# Binding-site changes in a nanobody against a cyanovirin-N domain protein

The target is the cyanovirin-N domain-containing protein from *Emmonsia crescens*, and the binder is a nanobody. Both chains are numbered sequentially from their first residue, not by an antibody scheme.

Target sequence: MKIFLPFALALISLGPKTVAAECYAQEGSEHCADRRSVYDSVNDYCIANFNSHANGGYKVYTYRTGKVIISHIGTWNSASECMTAGYSVLSDCYGLKDGGGWVGNGKSFNIQYCDLK

Starting nanobody: QVQLVESGGGSVQAGGSLRLSCAASGYTDNIIEIAWFRQAPGKGDERVAVIFTGNGITNYADSVKGRFTISQDNAKNTVYLQMNSLKPEDTALYYCASIGFDSYGADYDNWGQGTQVTVSS

Predicted complex (target, then binder):
Amino acid sequence: MKIFLPFALALISLGPKTVAAECYAQEGSEHCADRRSVYDSVNDYCIANFNSHANGGYKVYTYRTGKVIISHIGTWNSASECMTAGYSVLSDCYGLKDGGGWVGNGKSFNIQYCDLK
Amino acid sequence: QVQLVESGGGSVQAGGSLRLSCAASGYTDNIIEIAWFRQAPGKGDERVAVIFTGNGITNYADSVKGRFTISQDNAKNTVYLQMNSLKPEDTALYYCASIGFDSYGADYDNWGQGTQVTVSS
């Protein structure tokens, strides 16, 4: 089943302007890409896409342990700034929820690393 | 197995500075991140700063942004927390924690015992 969590989940988290990560609402952790693969995907995504608009697209990274799906809105000044957004989601959400999003300064980063139930 | 030992705590007047150290030993090649936590009396734990040791990326809690800096010296397997412009509300037990690439859970794998920071008015 293909389930894309649109950046609209980031809109649900739009209280006062924040740069914090937020995890998906669903509990999960089934068929999850391993932690190393997930961090590698964030690195690869940000190196390739930090300064380009997503044009509504997303990237899928396929590993033996699972898939990683990444999308974003806006642009960052560097790959490192993009990775900071992605890493903050992983620090808060990996092992607890199937993915999460980061919203701040007119930008968003969304990542899913487990199959949605 | 990773072991974490904190040092550098002490007493300082408001507006002062301290530098904490978190020395890591053991299976350190597996570490993804080291975080500094603090616990004030009667309060829960707060994660104040994180460093991702592979590439040096950092994150900070809003309460400490602009005042605290986390950094690393990979040759010494040590992470530092430079705390500037200290306030009485920064008084807490400060401790570090790590999580590794082979962890499956959300919780940090290893925890230090902590070092006390006291900031007086």

All structures here are computed, not measured, and each reported change in binding reflects how a structure prediction model scores that variant's interface.

## p.Ile57Phe/p.Thr58Ile

Both changes fall in CDR2 of the starting design, which is the first running best. Ile57 packs against target Met83, Thr84 and Tyr87, while its neighbour Thr58 only grazes Thr84. The variant exchanges Ile57 for a larger aromatic residue and Thr58 for a purely hydrophobic one.

The variant is inferior to the starting design by the score, which remains the running best. The model gives no reliable placement for the new residues, so their contacts cannot be read. One plausible reason is that the Phe57 ring is too bulky for a place that Ile57 already fills, though the pair does not show which change matters.

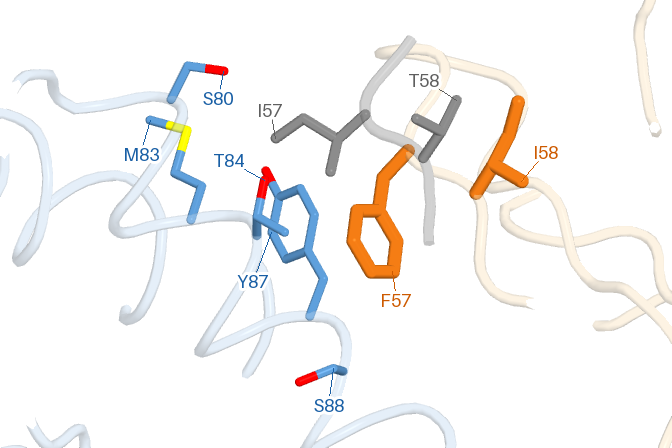
Close-up of p.Ile57Phe/p.Thr58Ile, with the old side chains in gray, the new ones in orange and target residues, including Met83, Thr84 and Tyr87, in blue. These views use one predicted model apiece and draw its polar contacts as dashes; some don't hold up in repeat predictions, and the text doesn't count them.

## p.Glu33Ile/p.Tyr108His

Glu33, in CDR1, hydrogen-bonds to target Ser91. Tyr108, in CDR3, lies at the edge of the same serine with little contact. Here Glu33 becomes a hydrophobic isoleucine and Tyr108 a smaller, more polar histidine.

By the model, this variant is less likely to bind than the running best, which is kept. Its pose is too uncertain to show new contacts. Isoleucine has no polar group in its side chain and cannot replace the hydrogen bond to Ser91, which probably contributes to the loss; the share due to His108 is unknown.

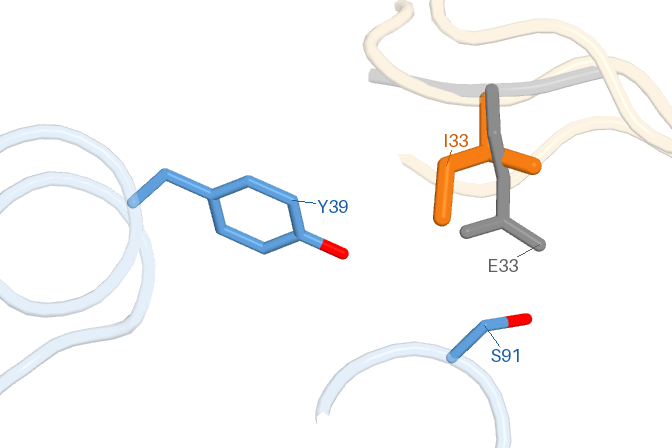
Close-up of p.Glu33Ile, laid onto the earlier design's pose, with target Tyr39 and Ser91.

## p.Phe52Ile/p.Asn59Gln

Phe52, in CDR2, packs its ring on target Tyr39 and Tyr87. Asn59, later in the same loop region, makes marginal contact with Thr84 and Ser88. The variant replaces the aromatic ring with a branched aliphatic chain and lengthens the amide side chain by one carbon.

The predicted effect is negative, and the starting design still leads. Once more, no trustworthy arrangement emerges for either residue. The likely reason is the loss of an aromatic surface facing two target tyrosines, but Gln59 may also play a part.

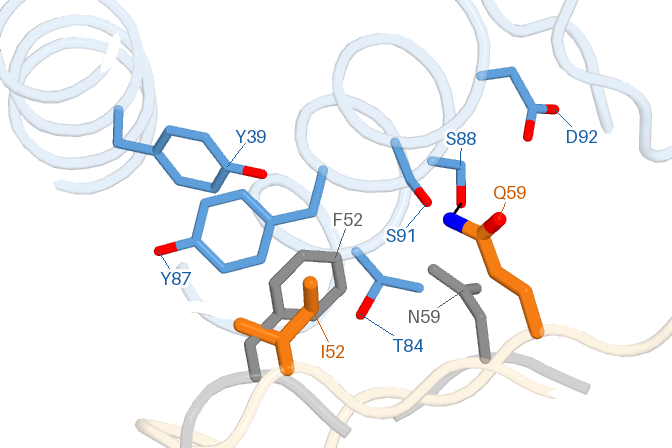
Close-up of p.Phe52Ile/p.Asn59Gln, with target residues including Tyr39, Thr84, Tyr87 and Ser88.

## p.Tyr104Ser

This variant carries a single change. Tyr104 sits in CDR3 and, despite its size, has only slight contact with target Gly95. Serine is much smaller and keeps a hydroxyl group.

The variant scores above the starting design and becomes the running best. Ser104 itself does little, lightly touching target Tyr94 and Gly95. The differences lie elsewhere: Ile57 now also packs on Ser80 and Phe101 on Tyr39, while Arg47, in the framework, loses its hydrogen bond to Ser91. Removing a bulky side chain that contributes little may let the neighbouring residues settle more closely.

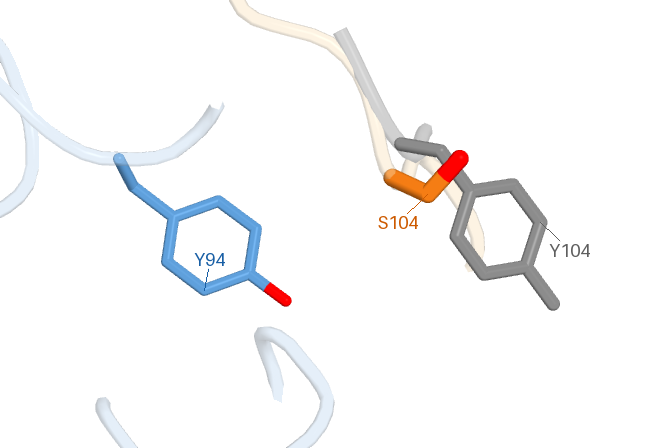
Close-up of p.Tyr104Ser, with target Tyr94.

## p.Gly54Glu/p.Ala106Pro

Gly54, in CDR2, has no side chain and only brushes target Tyr39. Ala106, in CDR3, packs its small methyl group on Gly95 and Leu96. The variant places a negative charge at 54 and a rigid proline at 106.

The score is essentially unchanged, so the Ser104 design stays in front. Glu54 forms a salt bridge with target Arg36, as its charge allows, and Pro106 keeps the packing on Gly95 and Leu96. Phe101, however, gives up its contact with Tyr39. The new charge pair may be offset by that loss.

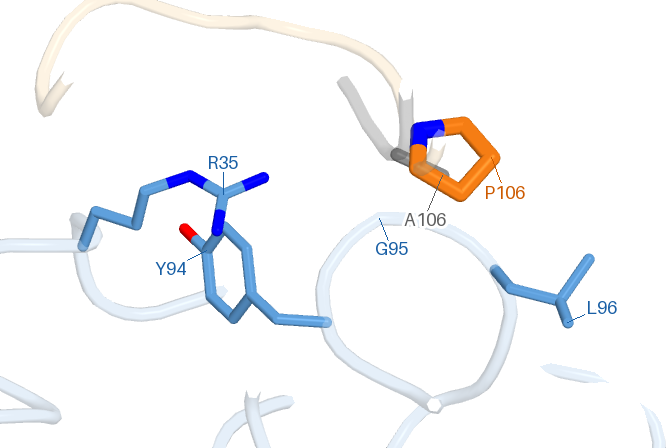
Close-up of p.Ala106Pro, with target Arg35, Tyr94, Gly95 and Leu96.

## p.Ile32Val/p.Ser103Asn

Ile32, in CDR1, packs on target Arg35 and Tyr39. Ser103, in CDR3, hydrogen-bonds to Arg35 through its backbone, so its side chain is not what makes the bond. Valine trims one carbon from Ile32, and asparagine puts a larger polar group at 103.

This variant is far superior by the score and replaces the Ser104 design as the running best. Yet the contacts hardly account for so large a gain. Val32 still packs on Arg35 but no longer on Tyr39, and Asn103 keeps the same backbone hydrogen bond. Nor can the benefit be assigned to one of the two changes.

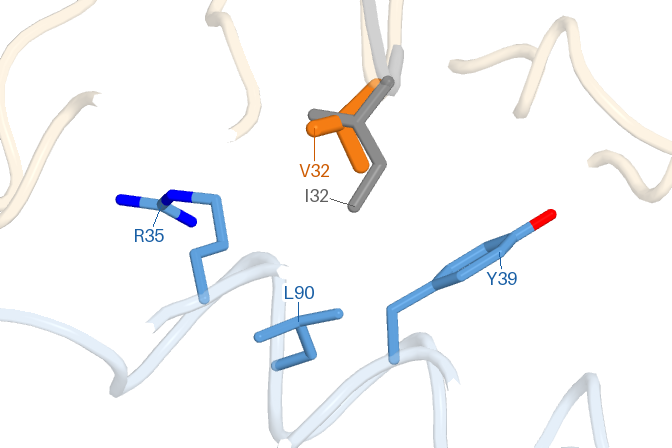
Close-up of p.Ile32Val, with target Arg35, Tyr39 and Leu90.

## p.Asn59Pro/p.Ala106Ile

Asn59 still has only marginal contact with target Thr84 and Ser88, and Ala106 still packs on Gly95 and Leu96. This variant introduces a rigid proline at 59 and a larger, branched hydrophobic chain at 106.

It scores far below the running best, which is retained. Pro59 touches the same two residues as lightly as before. Ile106 moves away from Gly95 and packs on Asp92, Cys93 and Leu96; Val32 gains Tyr39 while Phe101 loses it. Pressing a bulky hydrophobic chain against the charged Asp92 is a probable cost, although Pro59 could also be harmful.

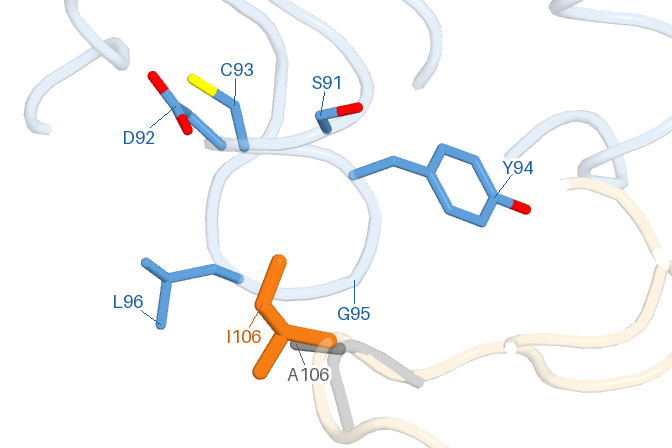
Close-up of p.Ala106Ile, with target residues including Asp92, Cys93, Gly95 and Leu96.

## p.Glu33Leu/p.Phe101Trp

Glu33 supplies its hydrogen bond to target Ser91, and Phe101, in CDR3, packs on Arg36 and Tyr39. Leucine removes the charge at 33, while tryptophan offers a wider aromatic surface at 101.

The pair is expected to reduce affinity, and the running best does not change. Trp101 actually extends its packing to Arg35, and Val32 gains Tyr39, but Ile57 loses Ser80. Leu33 merely skims Tyr39 and Ser91. The missing hydrogen bond to Ser91 is the likeliest reason, since the aromatic contacts have grown.

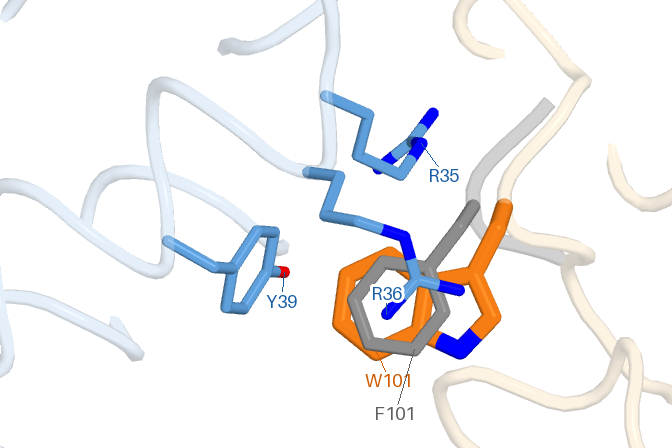
Close-up of p.Phe101Trp, with target Arg35, Arg36 and Tyr39.

## p.Ala106Met

Position 106 is changed alone here. The alanine packs on target Gly95 and Leu96, and methionine extends it into a long, flexible hydrophobic chain.

The variant is inferior by the score, and Ala106 is kept. Met106 reaches Asp92 and Leu96 but leaves Gly95, and the whole pose shifts. Val32 picks up Tyr39, whereas Ile57 loses Ser80 and Phe101 loses Tyr39. A small side chain seems to fit this spot better than a long hydrophobic one that ends up beside an acidic residue.

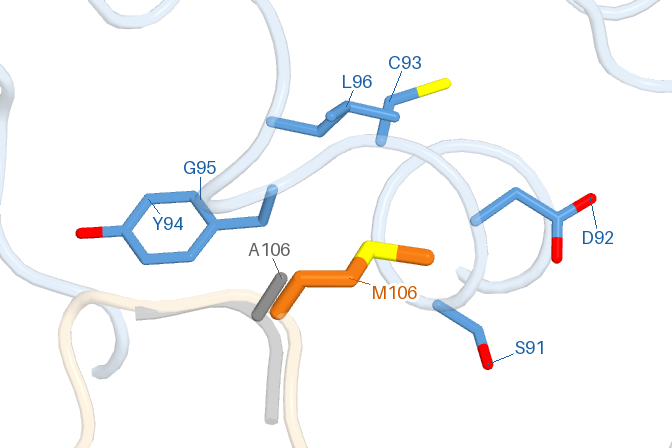
Close-up of p.Ala106Met, with target residues including Asp92, Gly95 and Leu96.

## p.Phe52Tyr/p.Ala106Asn

In the running best, Phe52 packs on target Tyr87 and Ala106 on Gly95 and Leu96. Tyrosine keeps the ring at 52 and adds a hydroxyl; asparagine brings a compact polar side chain to 106.

The predicted effect is close to neutral, so the running best stands. This is despite several new contacts. Tyr52 packs on Tyr39 and Tyr87 and hydrogen-bonds to Ser91 and to the backbone of Tyr87. The Asn106 side chain hydrogen-bonds to the backbone of Ser91, Asp92 and Tyr94, and still packs on Leu96. The contacts alone do not explain why these additions bring no gain.

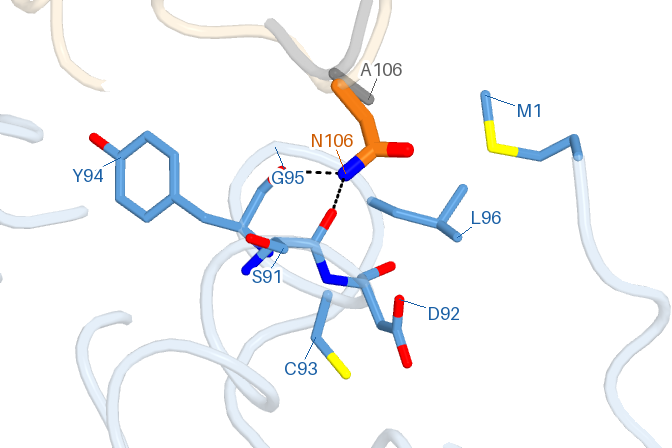
Close-up of p.Ala106Asn, with target residues including Ser91, Asp92, Tyr94 and Leu96.

## p.Glu33Leu/p.Gly54Tyr

Glu33 is again the hydrogen-bonding partner of target Ser91, and Gly54 again only brushes Tyr39. The variant combines leucine at 33 with a large aromatic residue at 54.

By the model, it is much less likely to bind, and the running best is unaffected. Neither new residue has a dependable position. Loss of the polar link to Ser91 is a reasonable part of the explanation, but the effect of Tyr54 cannot be separated from it.

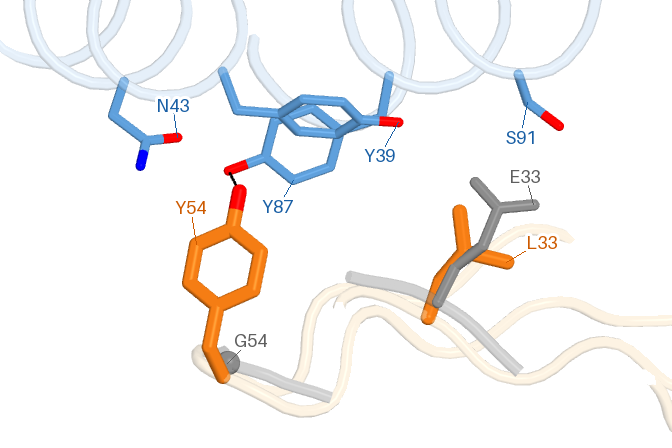
Close-up of p.Glu33Leu/p.Gly54Tyr, with target Tyr39, Asn43, Tyr87 and Ser91.

## p.Ile57Tyr/p.Tyr108Met

Ile57 now packs on four target residues, Ser80, Met83, Thr84 and Tyr87. Tyr108 remains at the margin of Ser91. Here an aromatic residue with a hydroxyl replaces Ile57, and a flexible hydrophobic one replaces Tyr108.

The variant scores far below the running best and is not carried forward. Tyr57 retains only Tyr87, and Met108 has no lasting contact with the target, although Phe52 gains packing on Ser91. The compact aliphatic shape of Ile57 probably suits this patch better than a flat ring does.

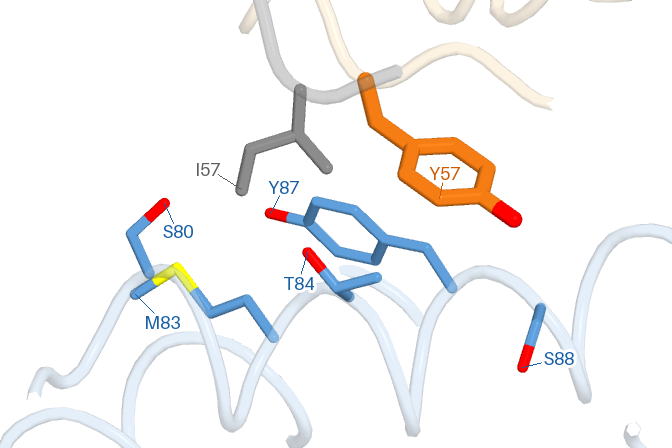
Close-up of p.Ile57Tyr, with target Ser80, Met83, Thr84, Tyr87 and Ser88.

## p.Gly54Phe/p.Phe101Trp

Gly54 offers the target almost nothing beyond a light touch on Tyr39, while Phe101 packs on Arg36 and Tyr39. Both positions receive a larger aromatic side chain in this variant.

The change is expected to enhance affinity, and this design becomes the running best. Phe54 packs on target Tyr39 and Tyr87, and Trp101 covers Arg35 as well as Arg36 and Tyr39. Val32 regains Tyr39, at the expense of the Ile57 contact with Ser80. Broader aromatic packing on the tyrosines and arginines is a likely source of the gain, which the two changes must share for now.

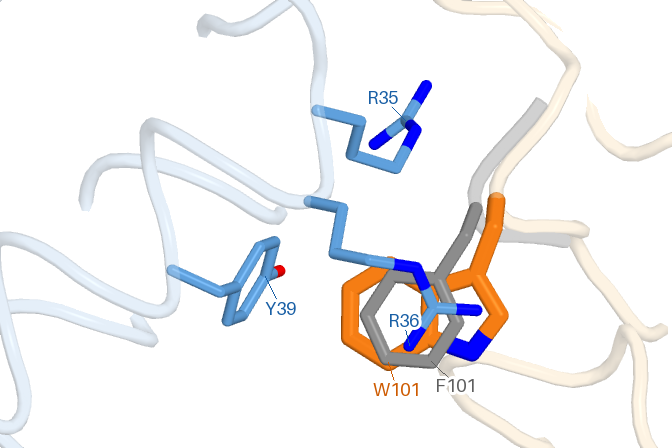
Close-up of p.Phe101Trp, with target Arg35, Arg36 and Tyr39.

## p.Gly100Arg/p.Tyr108Phe

Gly100, in CDR3, makes a backbone hydrogen bond to target Arg35, and Tyr108 has its usual slight contact with Ser91. Arginine adds length and positive charge at 100; phenylalanine removes only the hydroxyl at 108.

This variant is inferior by the score, leaving the running best in place. Arg100 loses the backbone bond and barely meets Arg35, and Phe108 has no stable contact. Arg47 does gain a hydrogen bond to the backbone of Ser91. Placing one positive charge near another, at Arg35, is probably unfavourable.

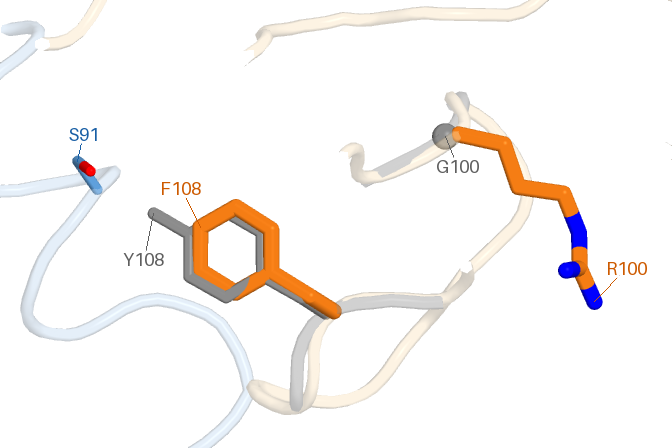
Close-up of p.Gly100Arg/p.Tyr108Phe, with target Ser91.

## p.Thr53Pro/p.Phe54Glu

Thr53, in CDR2, has no steady contact with the target. Next to it, Phe54 packs on Tyr39 and Tyr87. The variant makes 53 rigid and exchanges the aromatic ring at 54 for a negative charge.

The model separates it from the running best by next to nothing, and Phe54 is retained. Pro53 also stays clear of the target, while Glu54 forms a salt bridge with Arg36. That charge pair may roughly compensate for the lost aromatic packing.

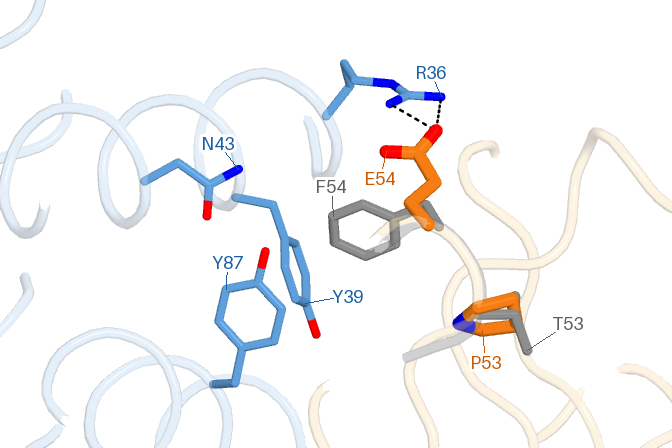
Close-up of p.Thr53Pro/p.Phe54Glu, with target Arg36, Tyr39, Asn43 and Tyr87.

## p.Val32Ala

This change stands alone, in CDR1. Val32 packs on target Arg35 and Tyr39, and alanine cuts its side chain to a single methyl group.

The variant scores below the running best, so valine remains. Ala32 barely reaches Arg35 and loses Tyr39 altogether. The smaller side chain most likely leaves too little hydrophobic surface for these two residues.

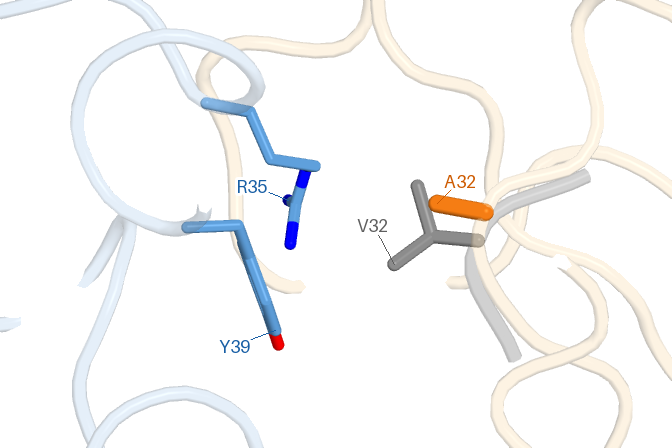
Close-up of p.Val32Ala, with target Arg35 and Tyr39.

## p.Asn30Asp

Asn30 is also in CDR1 but has no steady contact with the target. Aspartate is nearly the same size and adds a negative charge.

The score barely moves, and the running best is unchanged. Asp30 makes no steady contact either, which fits a position too far from the target to matter much.

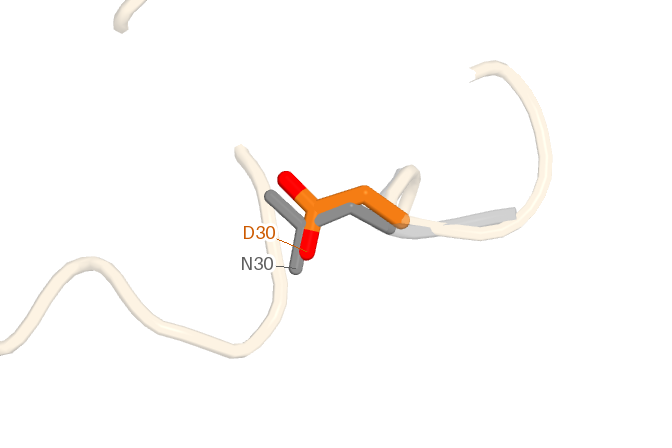
Close-up of p.Asn30Asp, where no target residue is near enough to be drawn.

## p.Val32Trp/p.Phe52Ala

Val32 packs on target Arg35 and Tyr39, and Phe52 on Tyr39 and Tyr87. This variant puts a very large aromatic residue at 32 and reduces the ring at 52 to a methyl group.

It is far inferior by the score, and the running best holds. No clear pose supports a reading of the new contacts. Too much bulk at 32 and too little at 52 could each contribute, and the pair cannot tell them apart.

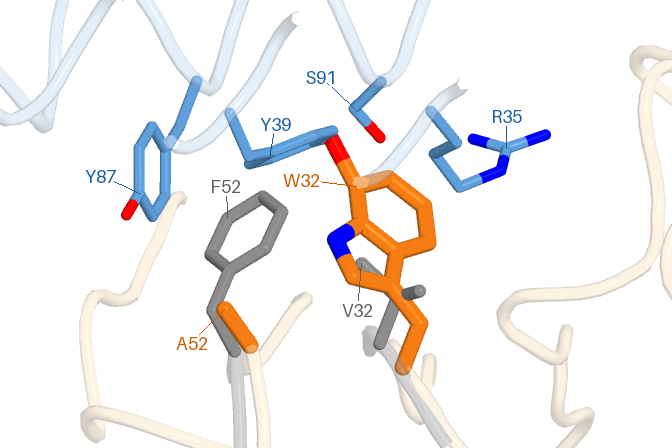
Close-up of p.Val32Trp/p.Phe52Ala, with target Arg35, Tyr39, Tyr87 and Ser91.

## The resulting design

The best design overall is the one reached with Phe54 and Trp101. Relative to the start it carries p.Ile32Val/p.Gly54Phe/p.Phe101Trp/p.Ser103Asn/p.Tyr104Ser, and it scores far above it.

Final nanobody: QVQLVESGGGSVQAGGSLRLSCAASGYTDNIVEIAWFRQAPGKGDERVAVIFTFNGITNYADSVKGRFTISQDNAKNTVYLQMNSLKPEDTALYYCASIGWDNSGADYDNWGQGTQVTVSS

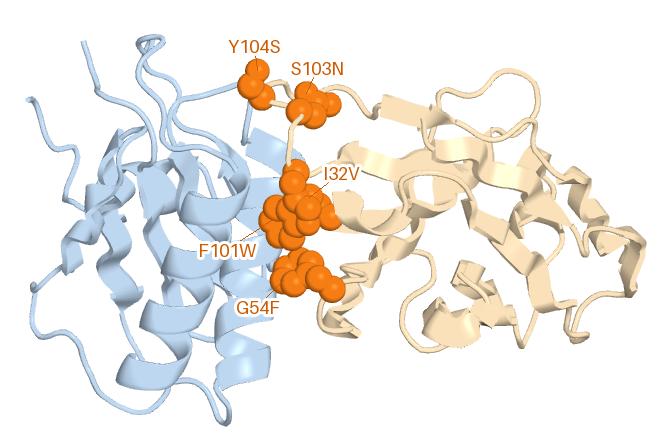
The whole final complex, with the target in pale blue, the binder in pale orange and the side chains that differ from the start as orange spheres.

## What this target wants from a binder

The predictions favor an aromatic and aliphatic surface over target Arg35, Arg36, Tyr39 and Tyr87, anchored by polar contacts at its edge. At 32, valine is favored: alanine alone is worse, and tryptophan fails in a pair. Position 52 favors an aromatic ring, with tyrosine about as good as phenylalanine in a paired test. Position 57 favors isoleucine against Met83, Thr84 and Tyr87, as both aromatic replacements score lower, though never alone.

Position 33 favors glutamate facing Ser91; every hydrophobic replacement falls in a losing pair. Arg47 adds a salt bridge to Asp92. Position 54 accepts either phenylalanine, packing on the tyrosines, or glutamate, pairing with Arg36. Tryptophan at 101 covers more of the target than phenylalanine, but its own effect is not isolated. Position 106 favors something compact: alanine, or proline or asparagine in neutral pairs, rather than long or branched hydrophobic chains near Asp92.

In CDR3, the backbone hydrogen bonds of 100, 103 and 105 to Arg35 are worth keeping, and added positive charge there is best avoided. Serine at 104 is favored over tyrosine by a direct test. The large gain that came with Val32 and Asn103 remains unexplained, so it is safer to keep them together than to credit either one.